Interviewer: The target is large ribosomal subunit protein uL30, from the Terrabacteria group.

Target sequence: MSSLRITYKKSIIGYSHDQKATVRSLGLRKLNQMVVHPDSPSLRGMLFKVRHLVTFEEVADVAPTPPQNEDADNETSRVAPA

Starting antibody Fv, numbered sequentially along each chain: VH: QVQLVQSGAEVKKPGSSVKVSCKASGYTFTYYMIHWVRQAPGQGLEWIGYIFPSDGDTEYNQKFKDKATITADESTNTAYMELSSLRSEDTAVYYCARGGLAFDYWGQGTLVTVSS VL: DIQMTQSPSTLSASVGDRVTITCSASSSILIVHWYQQKPGKAPKLLIYTTNNLQSGVPARFSGSGSGTEFTLTISSLQPDDFATYYCHQHASDPDTFGQGTKVEVK

This is the structural model for those sequences.
Amino acid sequence: MSSLRITYKKSIIGYSHDQKATVRSLGLRKLNQMVVHPDSPSLRGMLFKVRHLVTFEEVADVAPTPPQNEDADNETSRVAPA
Amino acid sequence: QVQLVQSGAEVKKPGSSVKVSCKASGYTFTYYMIHWVRQAPGQGLEWIGYIFPSDGDTEYNQKFKDKATITADESTNTAYMELSSLRSEDTAVYYCARGGLAFDYWGQGTLVTVSS
Amino acid sequence: DIQMTQSPSTLSASVGDRVTITCSASSSILIVHWYQQKPGKAPKLLIYTTNNLQSGVPARFSGSGSGTEFTLTISSLQPDDFATYYCHQHASDPDTFGQGTKVEVK
């Protein structure tokens, strides 16, 4: 599962109510704040609407992880697809 | 796995204060807001405010601006809410929730009972 | 402040029924989120951004709507679905929730 890290780059002052609401719905309130959300078509639509105000990059999710000892005991790539 | 674990129930006298903690684990604490929501007995959900832990940015529902103070400690991945000048109508369950788009993970709730 | 008004406040239903809960916003909003709450438990996210199922939520739940009118639908009510449901807007401060809809056994 991939996620997007979204960064608020340009003030919404002077933009439409719809664009303001979209930025706030993403959880962004101040310039340079970053949030992470799971990638989805809905998220991509919101990002397109405010593409001039935010930037984003695909990141590996810091997702719910298996037990911590797993990597210490099996510190190999064999954890993948298995 | 994402968890928010809150401090235990409190019984307080009117006029006192209480500080509720919300310890986060299983994710990068600074990538999400922590919101506080209260639920009075038999009532619905009421938003109190948020903190963005990375920069300390807070905002409060105007109803709670003089009642609640929200803080966070990045070094312990813990958010706090202090309620001051407690009155009986402050009796409620108080939840913390992780937020960005929606409130996808919630703490178990902290019952604060204010009685003389 | 954006008022979120749910209808009905209480709904009596039987297992297998199709259940629809409506959330009306006092002004136009882009999206809502839906939560389920059982007695003594924290709310649980069901649907985010109007129509996306949260991970682990059964496919019998669905959401739709736009503007001022949004709905949560349970296509075939199951025993686990007797609970209170809340809609939520997160775009305009303060965040607001609907007053809740209790779905109870007929």

All structures and binding outcomes here are computed predictions, not measurements.

Would VH Tyr50Asp/Asp57Lys be expected to raise or lower binding?

Designer: Lower it, most likely. In CDR-H2, Tyr50 rests against target Arg29, while Asp57 forms a salt bridge with target Lys30 and a hydrogen bond to Gln33. The mutant has no reliable pose. Lysine facing Lys30 could be repulsive, but neither mutation can be blamed separately.

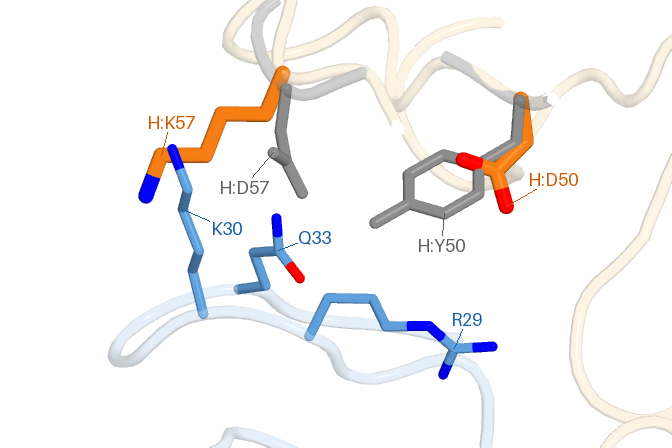
VH Tyr50Asp/Asp57Lys overlaid on the earlier pose near target Arg29, Lys30 and Gln33, with old side chains gray, new ones orange and target residues blue. Dashes in these pictures mark polar contacts in a single prediction; some don't hold up in repeat predictions, and the text doesn't count them.

Interviewer: Briefly: VL Asp93Phe and binding?

Designer: It is predicted to impair it. This CDR-L3 aspartate pairs with target Arg24 and Arg29. Phenylalanine cannot offset their charge, which may be why no convincing pose emerges.

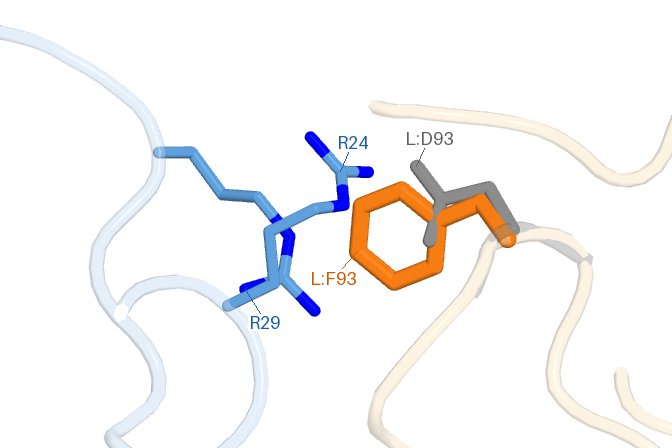
VL Asp93Phe overlaid on the earlier pose beside target Arg24 and Arg29.

Interviewer: Would VH Met33Thr be a gain or a loss?

Designer: A predicted loss. Met33 in CDR-H1 lies against target Gly27 and Arg29. The mutant's placement is uncertain, but short, branched threonine probably cannot reach that loop as methionine does.

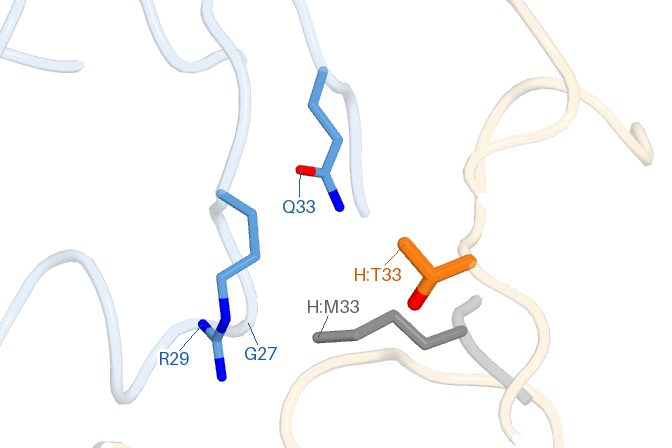
VH Met33Thr with target Gly27, Arg29 and Gln33.

Interviewer: What happens to binding with VH Tyr31Ser/Gly100Gln?

Designer: It likely drops sharply. Tyr31 in CDR-H1 hydrogen-bonds to target Arg5 and leans on it and Val36. Gly100 in CDR-H3 grazes target Ser25, Leu26, Gly27 and His37. No dependable pose remains; the lost ring, the added bulk or both could be responsible.

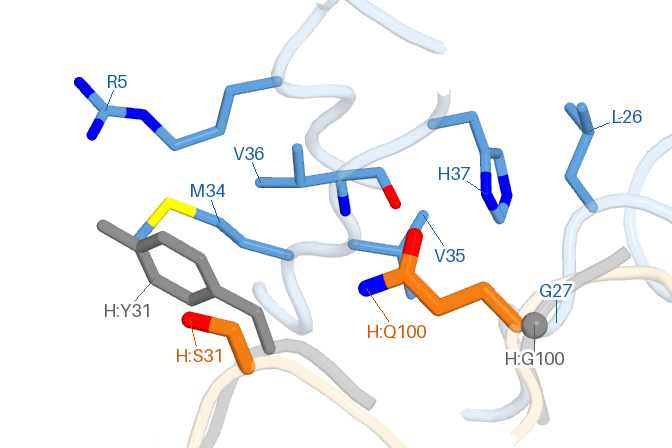
VH Tyr31Ser/Gly100Gln overlaid on the earlier pose near target Arg5, Leu26, Gly27, Val36 and His37.

Interviewer: Should VH Gly100Leu alone raise or lower binding?

Designer: Lower it greatly, most likely, again without a trustworthy pose. Both polar and hydrophobic replacements appear in poor mutants, suggesting that there is little room here or that the loop needs glycine's flexibility.

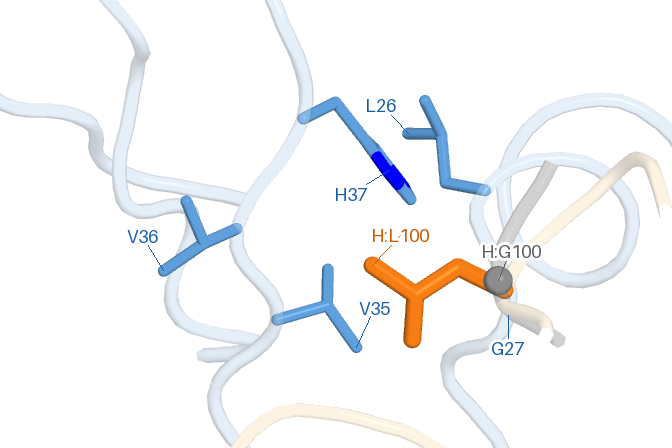
VH Gly100Leu overlaid on the earlier pose near target Leu26, Gly27 and His37.

Interviewer: And VH Gly99Leu/VL Asp93Phe?

Designer: The pair is predicted to improve binding and becomes the baseline. Position 99 in CDR-H3 goes from no stable contact to brushing target Gly27. Phe93 gives up the salt bridges and lies against target Arg24. The pose moves, and VL His90 gains a hydrogen bond to that arginine's backbone. Since Phe93 alone fares worse, Leu99 seems to enable this arrangement, though its effect without Phe93 is unknown.

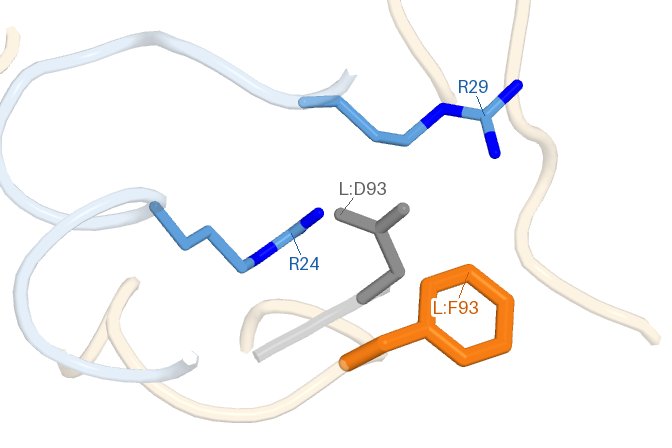
VL Asp93Phe with target Arg24 and Arg29.

Interviewer: Is VL Ile31Leu a gain or a loss?

Designer: A predicted gain, and it joins the baseline. Both isomers make only glancing contact with target Ser25 from CDR-L1, so the contacts don't explain the difference.

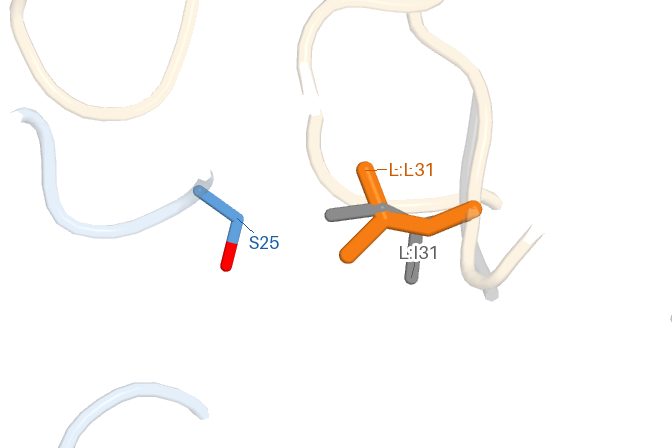
VL Ile31Leu beside target Ser25, with the old binder overlaid on the new pose.

Interviewer: What happens with VL His90Trp?

Designer: Binding likely falls steeply. His90 in CDR-L3 hydrogen-bonds to the backbone of target Arg24, and the mutant finds no credible pose. The larger ring may not fit so close to that helix.

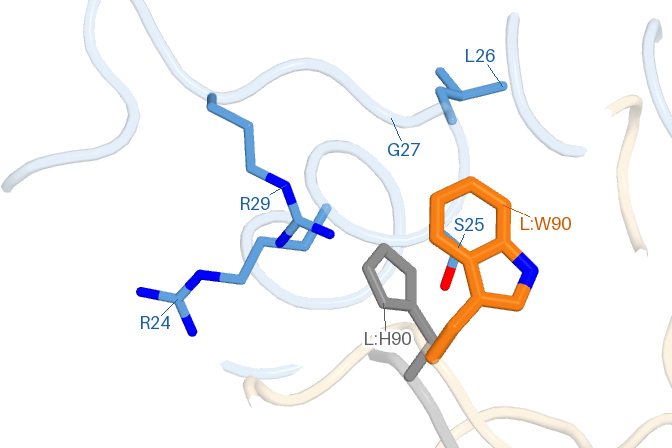
VL His90Trp with target Arg24, Ser25, Leu26, Gly27 and Arg29.

Interviewer: Would VL Leu30Gly be expected to raise or lower binding?

Designer: Lower it substantially, most likely. Leu30 in CDR-L1 covers target Ala21 and Thr22, whose methyl groups suit a hydrophobic partner. Glycine loses that contact. The salt bridge the baseline now has between VH Glu59 and target Arg24 also disappears, so the disturbance seems to spread.

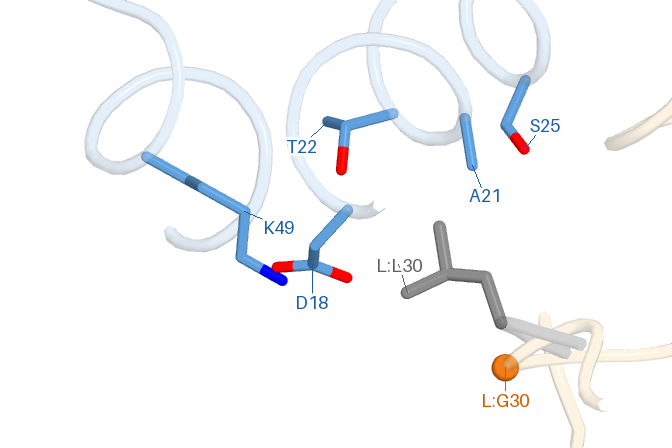
VL Leu30Gly with target Asp18, Ala21, Thr22, Ser25 and Lys49.

Interviewer: Briefly: VL Ala91Trp?

Designer: It is predicted to impair binding severely. Ala91 in CDR-L3 sits against target Ala21. Tryptophan keeps that contact, reaches target Asp18 and makes a backbone hydrogen bond with Arg24. However, VL Leu30 comes off target Ala21 and Thr22, and VH Glu59 loses Arg24. The ring apparently displaces contacts worth more than its own.

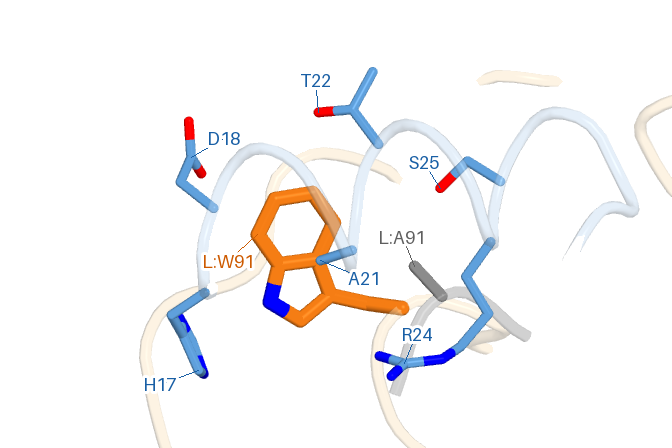
VL Ala91Trp with target Asp18, Ala21, Thr22 and Arg24.

Interviewer: Would VH Glu59Tyr be a gain or a loss?

Designer: A loss, as modelled. Glu59 in CDR-H2 forms salt bridges with target Arg24 and Arg29. Tyrosine settles against Arg29, as does VL Phe93, but aromatic contact seems a poor substitute for the negative charge.

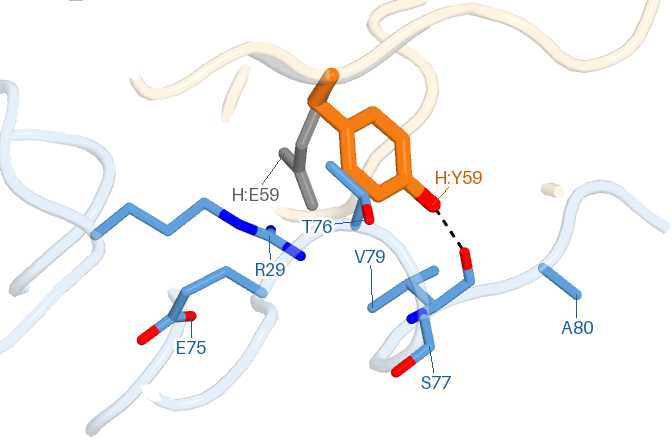
VH Glu59Tyr with target Arg29 and residues from Glu75 to Ala80, the old binder overlaid on the new pose.

Interviewer: What happens to binding with VH Phe52Val?

Designer: It likely goes far down. The CDR-H2 ring lies across target Gln33 and Val35, whereas valine only skims Arg29 and Gln33. The pose changes, breaking VH Asp55's hydrogen bond to target Gln33 and VH Glu59's bridge to Arg24. A broad side chain probably steadies the loop on this strand.

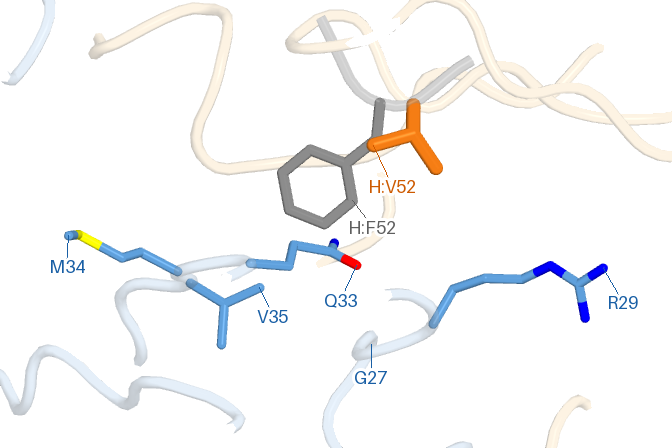
VH Phe52Val with target Arg29, Gln33 and Val35.

Interviewer: Should VL Leu30Thr raise or lower binding?

Designer: Lower it, most likely. The binder shifts, and threonine merely brushes target Ser25 instead of covering Ala21 and Thr22. Taken with the glycine mutant, this suggests the patch needs leucine's hydrophobic reach.

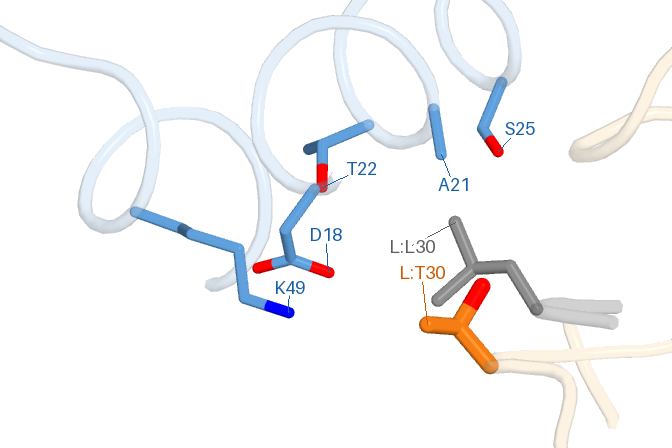
VL Leu30Thr with target Ala21, Thr22 and Ser25.

Interviewer: And VH Asp55Pro/Glu59Ser?

Designer: The pair is predicted to impair binding heavily, leaving no reliable pose. It removes the carboxylates that hydrogen-bond to target Gln33 and pair with Arg24 and Arg29. Proline may also distort CDR-H2, but these effects cannot be separated.

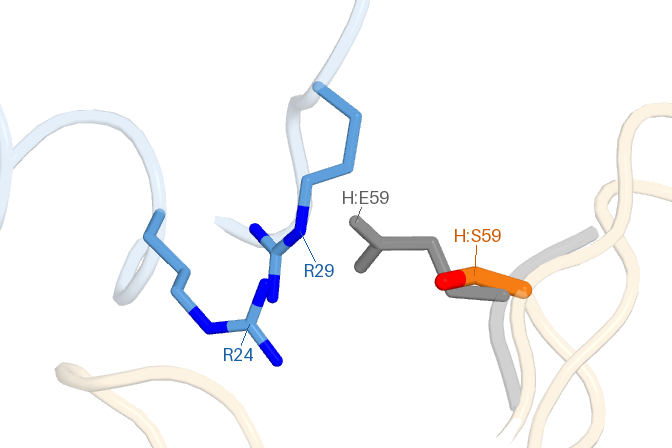
VH Glu59Ser overlaid on the earlier pose beside target Arg24 and Arg29.

Interviewer: Is VH Tyr50Gly a gain or a loss?

Designer: A large predicted gain, making it the new baseline. Tyrosine's contact with target Arg29 vanishes, and glycine makes no lasting contact. As the pose shifts, VH Tyr31 picks up target Met34, while VH Asp57 loses its bridge to Lys30 and VH Leu101 leaves Met46. Removing the ring may let the binder seat better, though the contacts alone hardly explain so large a change.

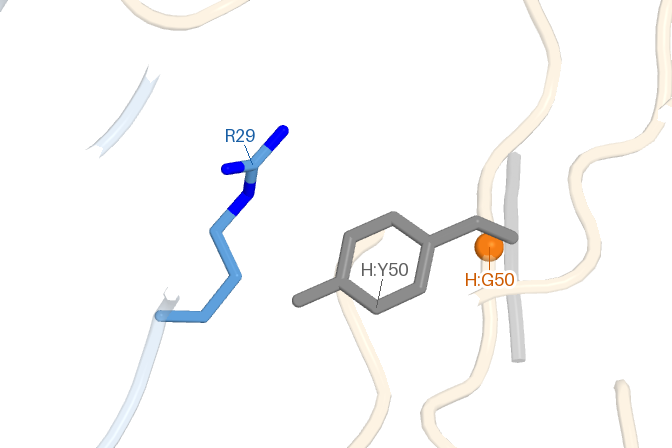
VH Tyr50Gly beside target Arg29.

Interviewer: What happens with VH Tyr32Val?

Designer: Binding likely falls a long way. Tyr32 in CDR-H1 rests on target Val36 and hydrogen-bonds to its backbone; valine does neither. The binder moves, and neighboring Tyr31 loses target Arg5. New contacts, VH Glu59 against target Arg29 and a VL Asp95 bridge to Arg24, apparently cannot compensate.

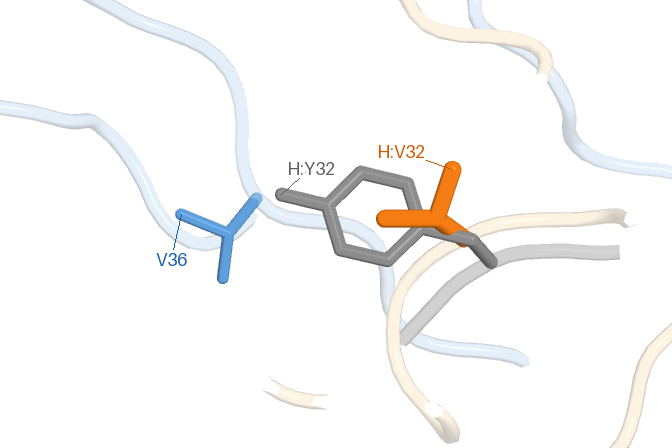
VH Tyr32Val beside target Val36.

Interviewer: Would VH Asp55Ser be expected to raise or lower binding?

Designer: Lower it markedly, most likely. Aspartate hydrogen-bonds to target Gln33, which the shorter serine scarcely reaches. VH Tyr31 also loses target Met34, although VH Asp57 regains its bridge to Lys30 and VH Glu59 settles against Arg29. The hold on the strand seems to matter more than those gains.

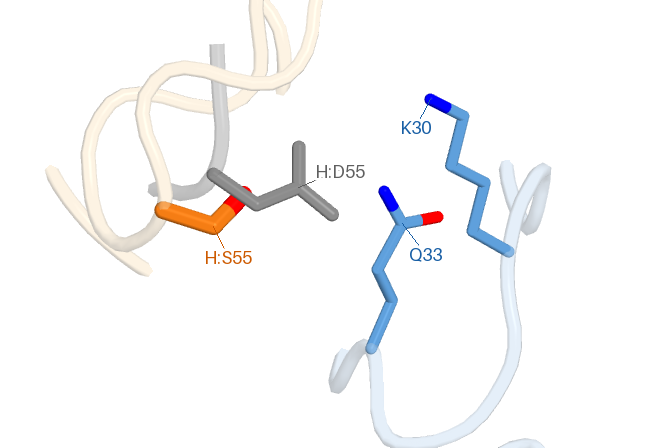
VH Asp55Ser with target Lys30 and Gln33.

Interviewer: Which design comes out best overall?

Designer: The one carrying VH Tyr50Gly/Gly99Leu and VL Ile31Leu/Asp93Phe. It has a confidently modelled interface and is predicted to bind far better than the start.

Its sequence: VH: QVQLVQSGAEVKKPGSSVKVSCKASGYTFTYYMIHWVRQAPGQGLEWIGGIFPSDGDTEYNQKFKDKATITADESTNTAYMELSSLRSEDTAVYYCARLGLAFDYWGQGTLVTVSS VL: DIQMTQSPSTLSASVGDRVTITCSASSSILLVHWYQQKPGKAPKLLIYTTNNLQSGVPARFSGSGSGTEFTLTISSLQPDDFATYYCHQHASFPDTFGQGTKVEVK

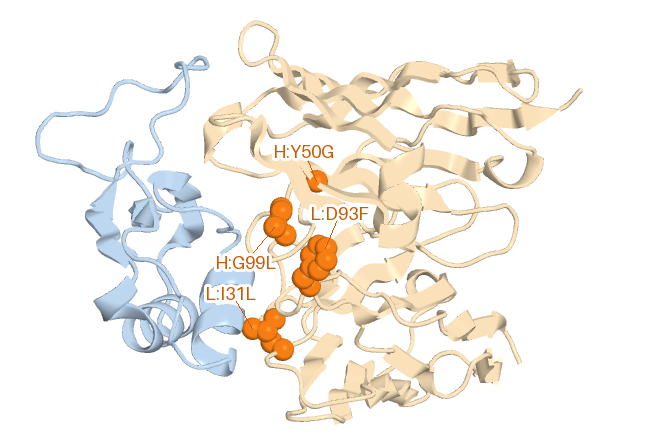
The whole final complex, with the target pale blue, the binder pale orange and side chains that differ from the start as orange spheres.

Interviewer: What does this target want from a binder?

Designer: Along the target's Gln33 to Val36 strand and nearby Arg5, the predictions favor aromatics at VH 32 and 52, probably also 31, with Asp55 hydrogen-bonding to Gln33. Target Arg24 and Arg29 favor a carboxylate at VH 59, with VH Met33 reaching Arg29. The target's Ala21 to Ser25 helix favors leucines at VL 30 and 31, histidine at 90 and a small residue at 91. VL Phe93 is favored only alongside VH Leu99.

The predictions also favor leaving room, with glycines at VH 50 and 100. They argue against tryptophan at VL 90 or 91, and against shortening VL Leu30 or VH Tyr32, Met33, Phe52 and Asp55. A new contact is worth little if it unseats those that hold the helix and strand.